# Mutations in a nanobody against dTDP-4-dehydrorhamnose 3,5-epimerase

The target is a dTDP-4-dehydrorhamnose 3,5-epimerase from the FCB group: MDGVRLLELVRVPDSRGSFLELFRMKWLEDLFTDQVQVNCSISRAGVLRGMHYHERQWDLWVPVRGNMNVGLADLRRDSATHGTAVTLRMGGDDPRGLLIPPGVAHGYAALSDIILIYVVNRYYDGTDEFGTAWDDPALGIEWGLKDPLLSERDRDNPGTGW

The starting nanobody, numbered sequentially along its chain: EVQLVESGGGLVQPGGSLRLSCAASGFTVSSYYIAWFRQAPGKEREGVSGILSDEGMTYYADSVKGRFTISSDNAKNTVYLQMNSLRPEDTAVYYCARKLPGGRGLSGEERFGYWGKGTLVTVSS

Folding the sequences together gives this model.
Amino acid sequence: MDGVRLLELVRVPDSRGSFLELFRMKWLEDLFTDQVQVNCSISRAGVLRGMHYHERQWDLWVPVRGNMNVGLADLRRDSATHGTAVTLRMGGDDPRGLLIPPGVAHGYAALSDIILIYVVNRYYDGTDEFGTAWDDPALGIEWGLKDPLLSERDRDNPGTGW
Amino acid sequence: EVQLVESGGGLVQPGGSLRLSCAASGFTVSSYYIAWFRQAPGKEREGVSGILSDEGMTYYADSVKGRFTISSDNAKNTVYLQMNSLRPEDTAVYYCARKLPGGRGLSGEERFGYWGKGTLVTVSS
């Protein structure tokens, strides 16, 4: 999917636990130049959050504990990958950063209790978050949850409308 | 069936305080982004503050930061705007609105699909 990147991260273990550098502005200095906001999303197994997209914001997702399926859908009409959706497994045992551009709808299904750290390049203003239905048949996303728990807002999202 | 009803407006002296209420029905207010807008006479309507309570997120326009506080009472399905240190330029009709999930390419208030009728706030000596 065009503009979506996976960053390989290095977890350094020892007898007390491990260390993981999650983000350095220099890794993405053309995107993270002014504003940086770091958020933590904690979900119990069975929760689904999404799908959401932005017009201006970039997201870097780093799951640090647990396992989740990530769903992505390219809503960008000018993209070479417009009209495609993908699913990928992510988790704290295989530390990677997922870079998500504006116009790519994203969500996750918590397969276990999870902790997701994500870094965004715009401060929250409430106007740059949009939604599309997680269960739109046109997406073909296999979330891996039979009966997911979603917010009322996420259940109320419109169909994708490629 | 989605409804938003503002209340709490009135006349207040400069430096005073008011609390506006936005009572919601037909949906769970904490699950959606709710914003306050205001329109002064002869001016365009502008965003003031917003809240997405289920995500713990708030927004304030620069002109009101430090003076206004947005909050929600989920048991009453109501959003509040506490307005302190009021100034004459805060005089306006204040509206609450619920954001649409769509709206690619739309601007400002066009991204909001449900609106209250407004409540008048007048700040004058």

All structures and binding changes here are computed predictions, and none has been measured in the lab.

1. We begin with Leu52His in the binder's CDR2, where the leucine just grazes the target's Tyr124, Glu129 and Arg153. This mutation is disfavored by the calculation, and the variant has no reliable placement on the target. Light as its contacts are, leucine may supply a nonpolar shape that a flat, polar ring cannot reproduce. We keep the starting design as the parent sequence.

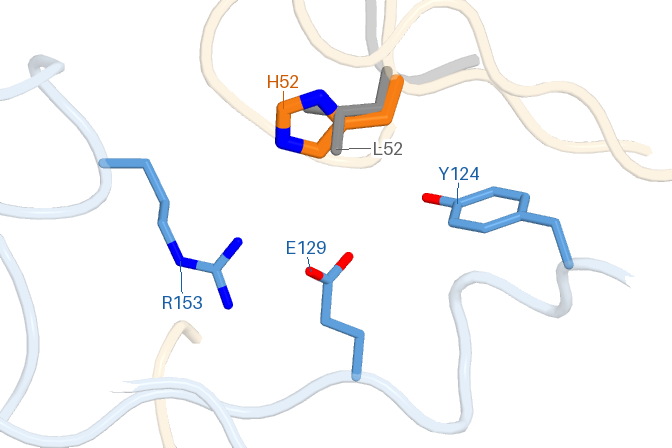
Leu52His near the target's Tyr124, Glu129 and Arg153, with the old side chain in gray, the new one in orange and target residues in blue. Throughout, dashed lines are the polar contacts of just the one model drawn; only those that persist from model to model count as bonds in the text.

2. Next comes Leu52Gly/Gly103Ala/Gly105Leu. Besides Leu52, this changes two CDR3 glycines: Gly103 brushes the target's Glu55 and Phe130, and the backbone of Gly105 hydrogen-bonds to that same Glu55. The combination is predicted to be strongly deleterious, and no dependable complex emerges. Removing the leucine may leave a gap, and the loop may need backbone angles that suit glycine, but we cannot separate these effects.

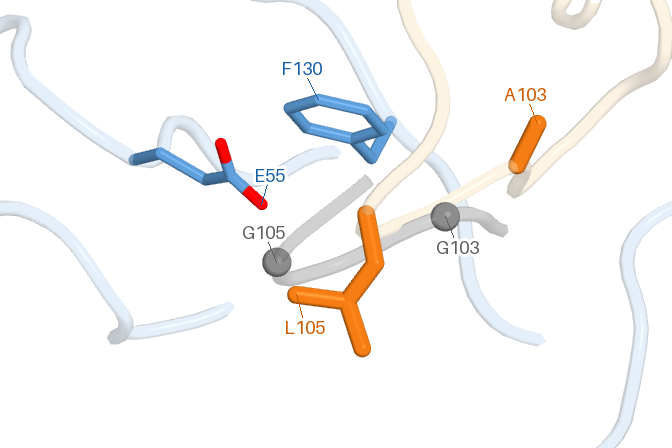
Gly105Leu and Gly103Ala with the target's Glu55 and Phe130.

3. Arg98Tyr replaces a CDR3 arginine that forms a salt bridge with Asp156, on a helix of the target. The calculation strongly disfavors it, leaving the binding mode uncertain. Tyrosine cannot offer the aspartate a positive charge, and its rigid ring may also fit poorly at the base of the loop.

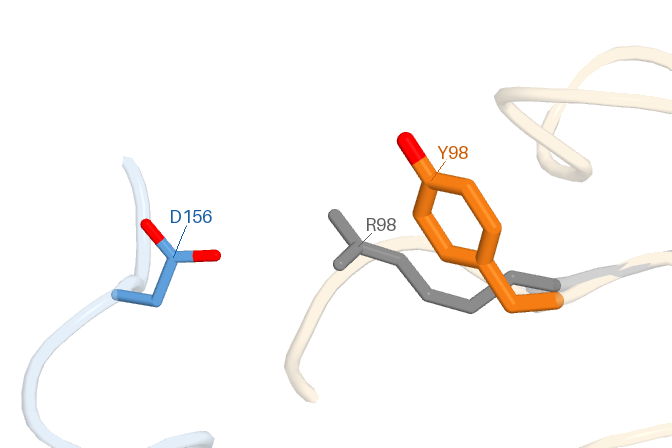
Arg98Tyr laid onto the parent's pose, beside the target's Asp156.

4. Further along CDR3, we have Pro101Gly. The proline rests against the target's Pro158 and makes a backbone-to-backbone hydrogen bond with its Gly131. The predicted effect is strongly deleterious, with no trustworthy pose. Glycine could in principle make the same backbone bond, so the likelier costs are the missing side chain and the added flexibility of three consecutive glycines.

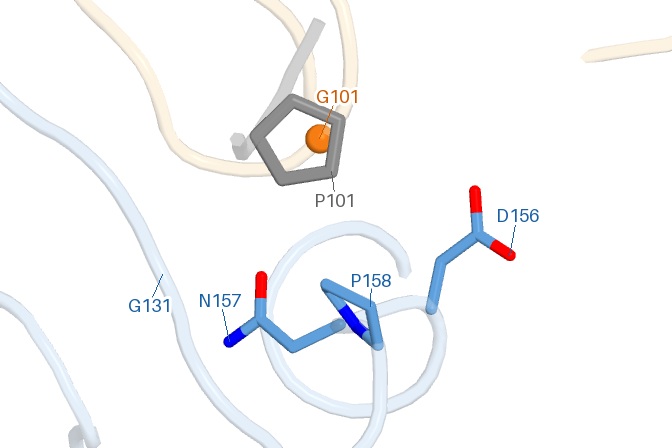
Pro101Gly overlaid on the parent's pose, with the target's Gly131, Asp156, Asn157 and Pro158.

5. Phe27Trp/Tyr32Lys/Tyr59Arg changes three aromatic residues. In CDR1, Phe27 lightly touches the target's Glu152, while Tyr32 lies against the helix residues Glu152, Arg153 and Asp156 and hydrogen-bonds to the aspartate. Tyr59, in CDR2, contacts the target's Asp125. This variant is strongly disfavored, and the model cannot place it with confidence. Losing the broad contact of Tyr32 is a plausible cause, although the other mutations may contribute.

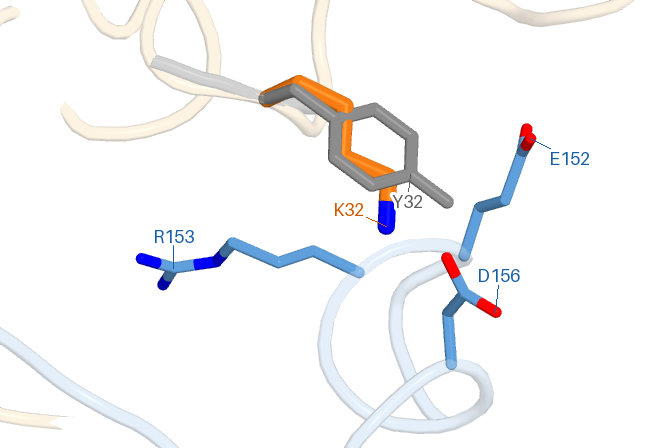
Tyr32Lys laid onto the parent's pose, with the target's Glu152, Arg153 and Asp156.

6. Now consider Leu106Lys, at a CDR3 position with no consistent target contact. It is predicted to be beneficial and becomes the parent sequence. The lysine makes no consistent contact either, but its neighbors shift. Binder Lys99 trades packing against the target's Thr127 for a hydrogen bond to the Gly126 backbone. Binder Arg111 loses both its salt bridge with the target's Glu55 and its proximity to the like-charged Arg56. The benefit may come indirectly through loop shape, but the contacts do not settle this.

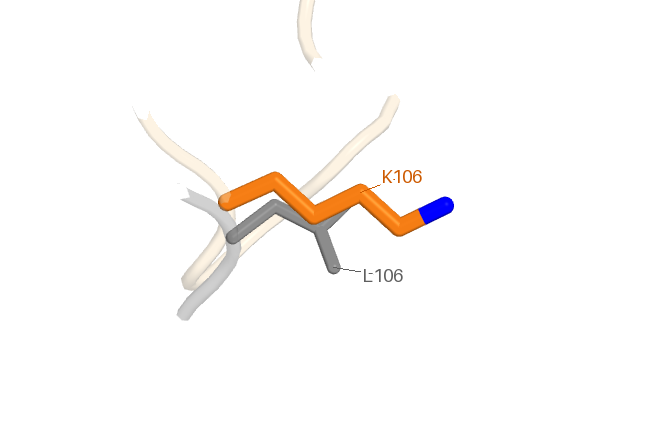
Leu106Lys, with no target residue close enough to be drawn.

7. On this new parent we make Phe27Tyr/Leu52Asn/Gly103Ala. Binder Leu52 now packs against the target's Arg153, while Phe27 and Gly103 skim its Glu152 and Phe130, respectively. The calculation comes out strongly against this variant and finds no reliable pose. Every replacement of Leu52 so far has fared badly, which suggests a preference for its nonpolar bulk, though only the histidine was tested alone.

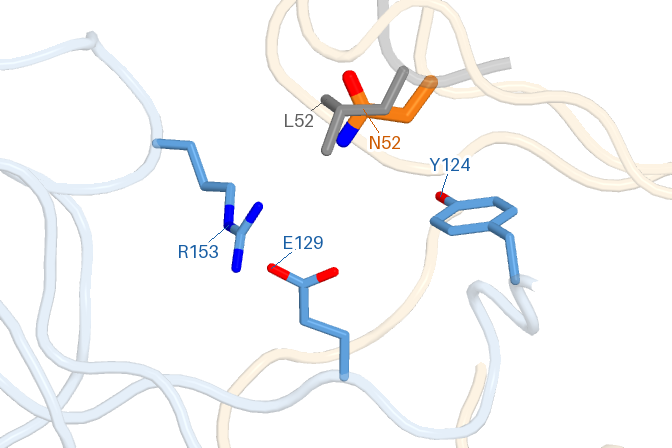
Leu52Asn with the target's Tyr124, Glu129 and Arg153.

8. Tyr33Arg alters a CDR1 ring that sits against Tyr124 and Gly126 in a target loop and hydrogen-bonds to the backbone of Asp125. The mutation is predicted to be strongly deleterious, and the complex is no longer well defined. Arginine might seem suited to a loop rich in acidic residues, but this spot probably needs a flat aromatic surface more than a positive charge.

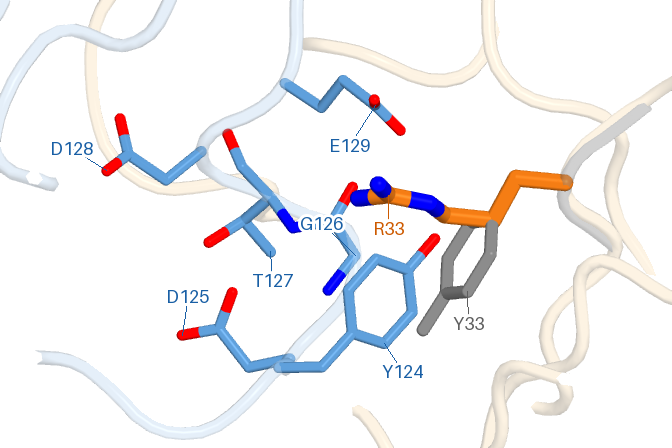
Tyr33Arg overlaid on the parent's pose, beside the target loop from Tyr124 to Glu129.

9. With Phe27Glu, we change only the CDR1 phenylalanine that grazes the target's Glu152. The variant is disfavored by the calculation. The new carboxylate sits near the target's Glu152 and Asp156, so repulsion is a likely cost, and the lost ring may also have supported CDR1. Contacts shift in CDR3 too: Lys99 and Arg111 regain their contacts with the target's Thr127 and Glu55, while Lys99 and Gly105 lose hydrogen bonds to its Gly126 and Glu55.

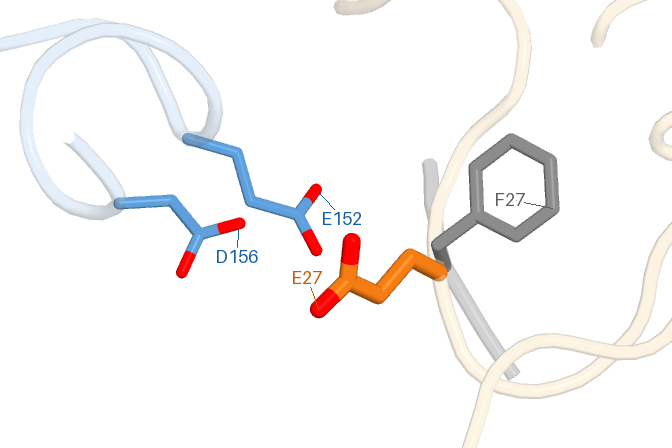
Phe27Glu with the target's Glu152 and Asp156.

10. Arg111Gly removes a CDR3 side chain that hydrogen-bonds to the target backbone at Thr127 and Glu129 and leans on Phe130. The change is predicted to be neutral, so the parent keeps its arginine. Glycine makes no lasting contact, and binder Lys99 loses its bond to the target's Glu129, while binder Arg104 is no longer near the like-charged target Arg77. Either these changes offset one another, or Arg111 contributes less than its contacts suggest.

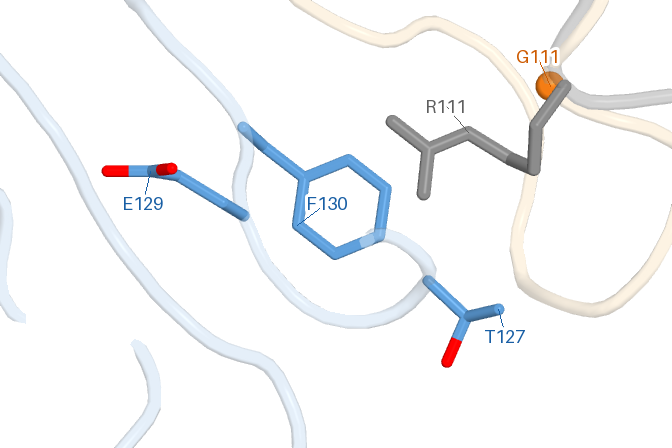
Arg111Gly with the target's Thr127, Glu129 and Phe130.

11. Lys99Leu replaces the CDR3 lysine that hydrogen-bonds to the target backbone at Gly126 and Glu129. The calculation favors this variant, and we carry it forward. Leucine packs against the target's Thr127, as does binder Phe112 now. Binder Arg104 gains contact with the target's Tyr53, while Leu52 loses its packing against the target's Arg153. A nonpolar side chain may suit this spot because lysine pays a price for shedding water, which its hydrogen bonds may not fully repay.

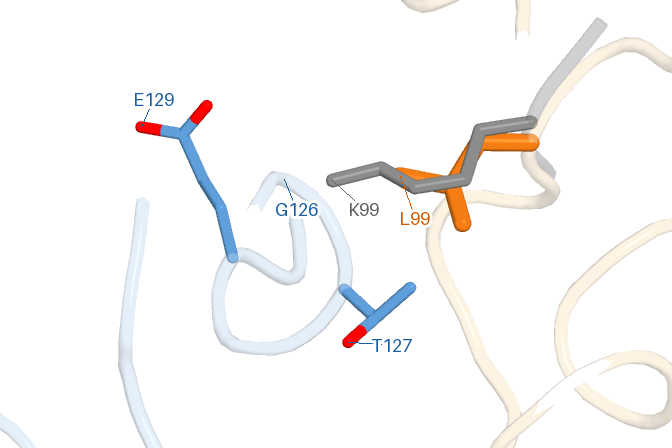
Lys99Leu with the target's Gly126, Thr127 and Glu129.

12. Back in CDR1, Ser31Gly removes a serine that hydrogen-bonds to the target backbone at Glu152 and Arg153. Here the prediction is strongly deleterious. Glycine retains only a glancing contact with Arg153, and a new bond from binder Arg111 to the target's Glu129 backbone does not compensate. The small hydroxyl side chain appears to anchor CDR1 to the helix.

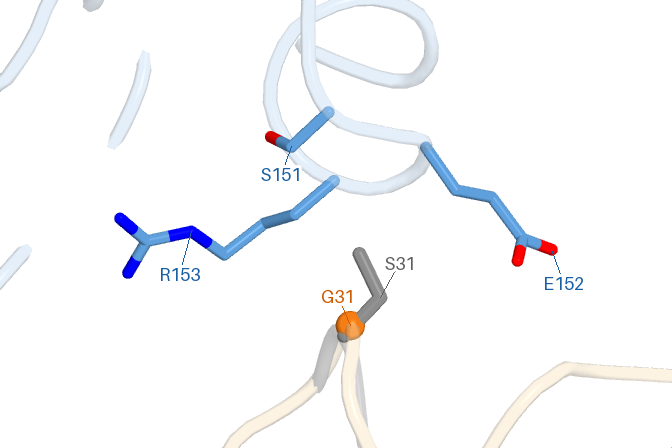
Ser31Gly with the target's Ser151, Glu152 and Arg153.

13. Phe27Asn/Leu99Asn/Pro101Lys changes the binder residues that brush the target's Glu152, pack against its Thr127, and meet its Gly131 and Pro158, respectively. The set is strongly disfavored, and no credible pose results. Three nonpolar side chains become polar at once, and lysine may be too long for position 101, but no single mutation can be blamed.

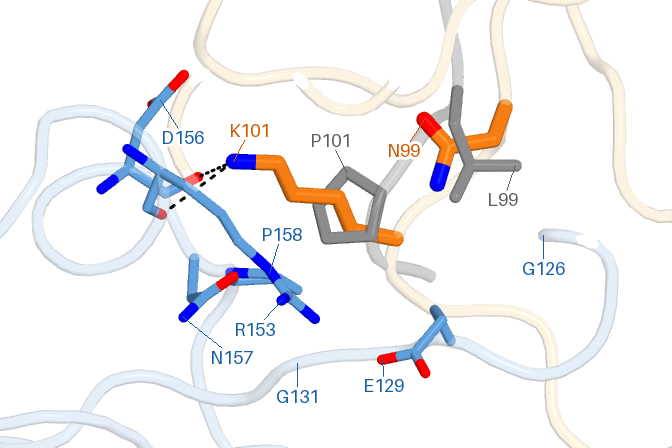
Pro101Lys and Leu99Asn amid target residues including Gly126, Glu129, Gly131, Asp156 and Pro158.

14. We turn to Ile34Val/Tyr59Trp/Pro101Ser. Binder Ile34, in CDR1, has no regular target contact, Tyr59 lies against the target's Asp125, and Pro101 meets its Gly131 and Pro158. This combination is predicted to be beneficial and becomes the parent sequence. Val34 stays out of contact, and Trp59 just reaches the target's Tyr124. Ser101 packs against and hydrogen-bonds to the target's Asp156, while binder Gly102 takes over the backbone bond to Gly131. Meanwhile, the Arg98 salt bridge, the Tyr33 hydrogen bond and the Leu99 packing disappear. Serine may offer another way to engage the aspartate, but the credit belongs to the three mutations together.

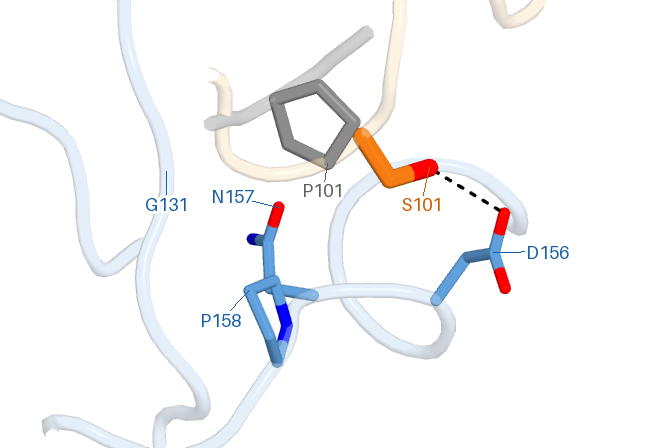
Pro101Ser with the target's Gly131, Asp156, Asn157 and Pro158.

15. In Thr28Ser/Ser101Ala/Gly103His, the CDR1 threonine being replaced hydrogen-bonds to the target's Glu152 through both backbone and side chain. Binder Ser101 bonds to the target's Asp156, and Gly103 skims its Phe130. The calculation strongly disfavors the variant, whose placement is uncertain. Alanine cannot make the serine's side-chain bond, and histidine may crowd the loop, though neither effect is isolated. The parent stands.

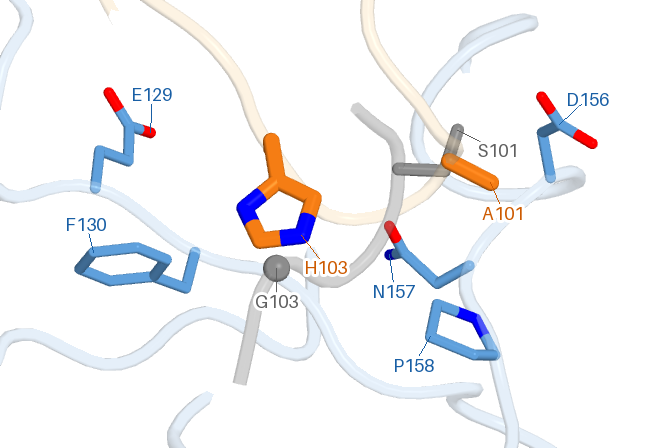
Ser101Ala and Gly103His with the target's Glu129, Phe130, Asp156, Asn157 and Pro158.

The best design overall is variant 14, carrying Ile34Val/Tyr59Trp/Lys99Leu/Pro101Ser/Leu106Lys. It is strongly favored over the start, and its interface is predicted with confidence: EVQLVESGGGLVQPGGSLRLSCAASGFTVSSYYVAWFRQAPGKEREGVSGILSDEGMTWYADSVKGRFTISSDNAKNTVYLQMNSLRPEDTAVYYCARLLSGGRGKSGEERFGYWGKGTLVTVSS

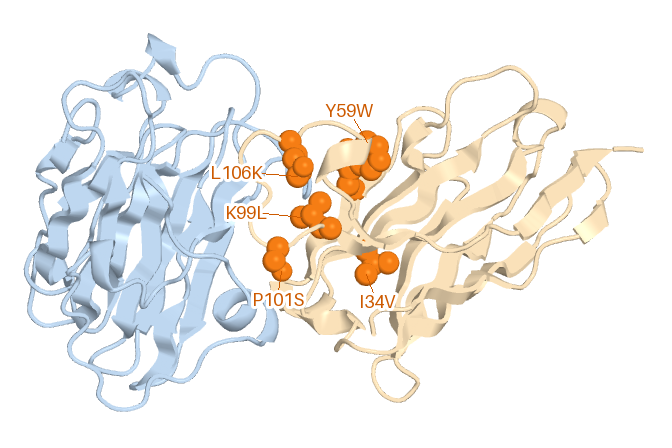
The whole final complex, with the target in pale blue, the binder in pale orange and the side chains that differ from the start as orange spheres.

So what does this target want? At its helix, around Glu152, Arg153 and Asp156, the predictions favor hydroxyl-bearing side chains: binder Thr28, Ser31, Tyr32 and Ser101, with the clearest evidence for Ser31. Along the target's stretch from Tyr124 to Gly131, they favor aromatic and nonpolar packing from binder Tyr33, Met57 and Phe112, plus a backbone bond from Gly102. Binder Arg104 adds hydrogen bonds to the target backbone at Leu75 and Thr160, while the Arg111 side chain appears dispensable.

The predictions also favor leucine over lysine at binder position 99, lysine over leucine at 106, and keeping Leu52 and Arg98, although none of these holds a firm target contact in the final model. They argue against an acidic residue at 27, arginine at 33, and glycine at 31 or 101. Replacing Gly103 or Gly105 also looks risky, though that evidence comes only from combined mutations.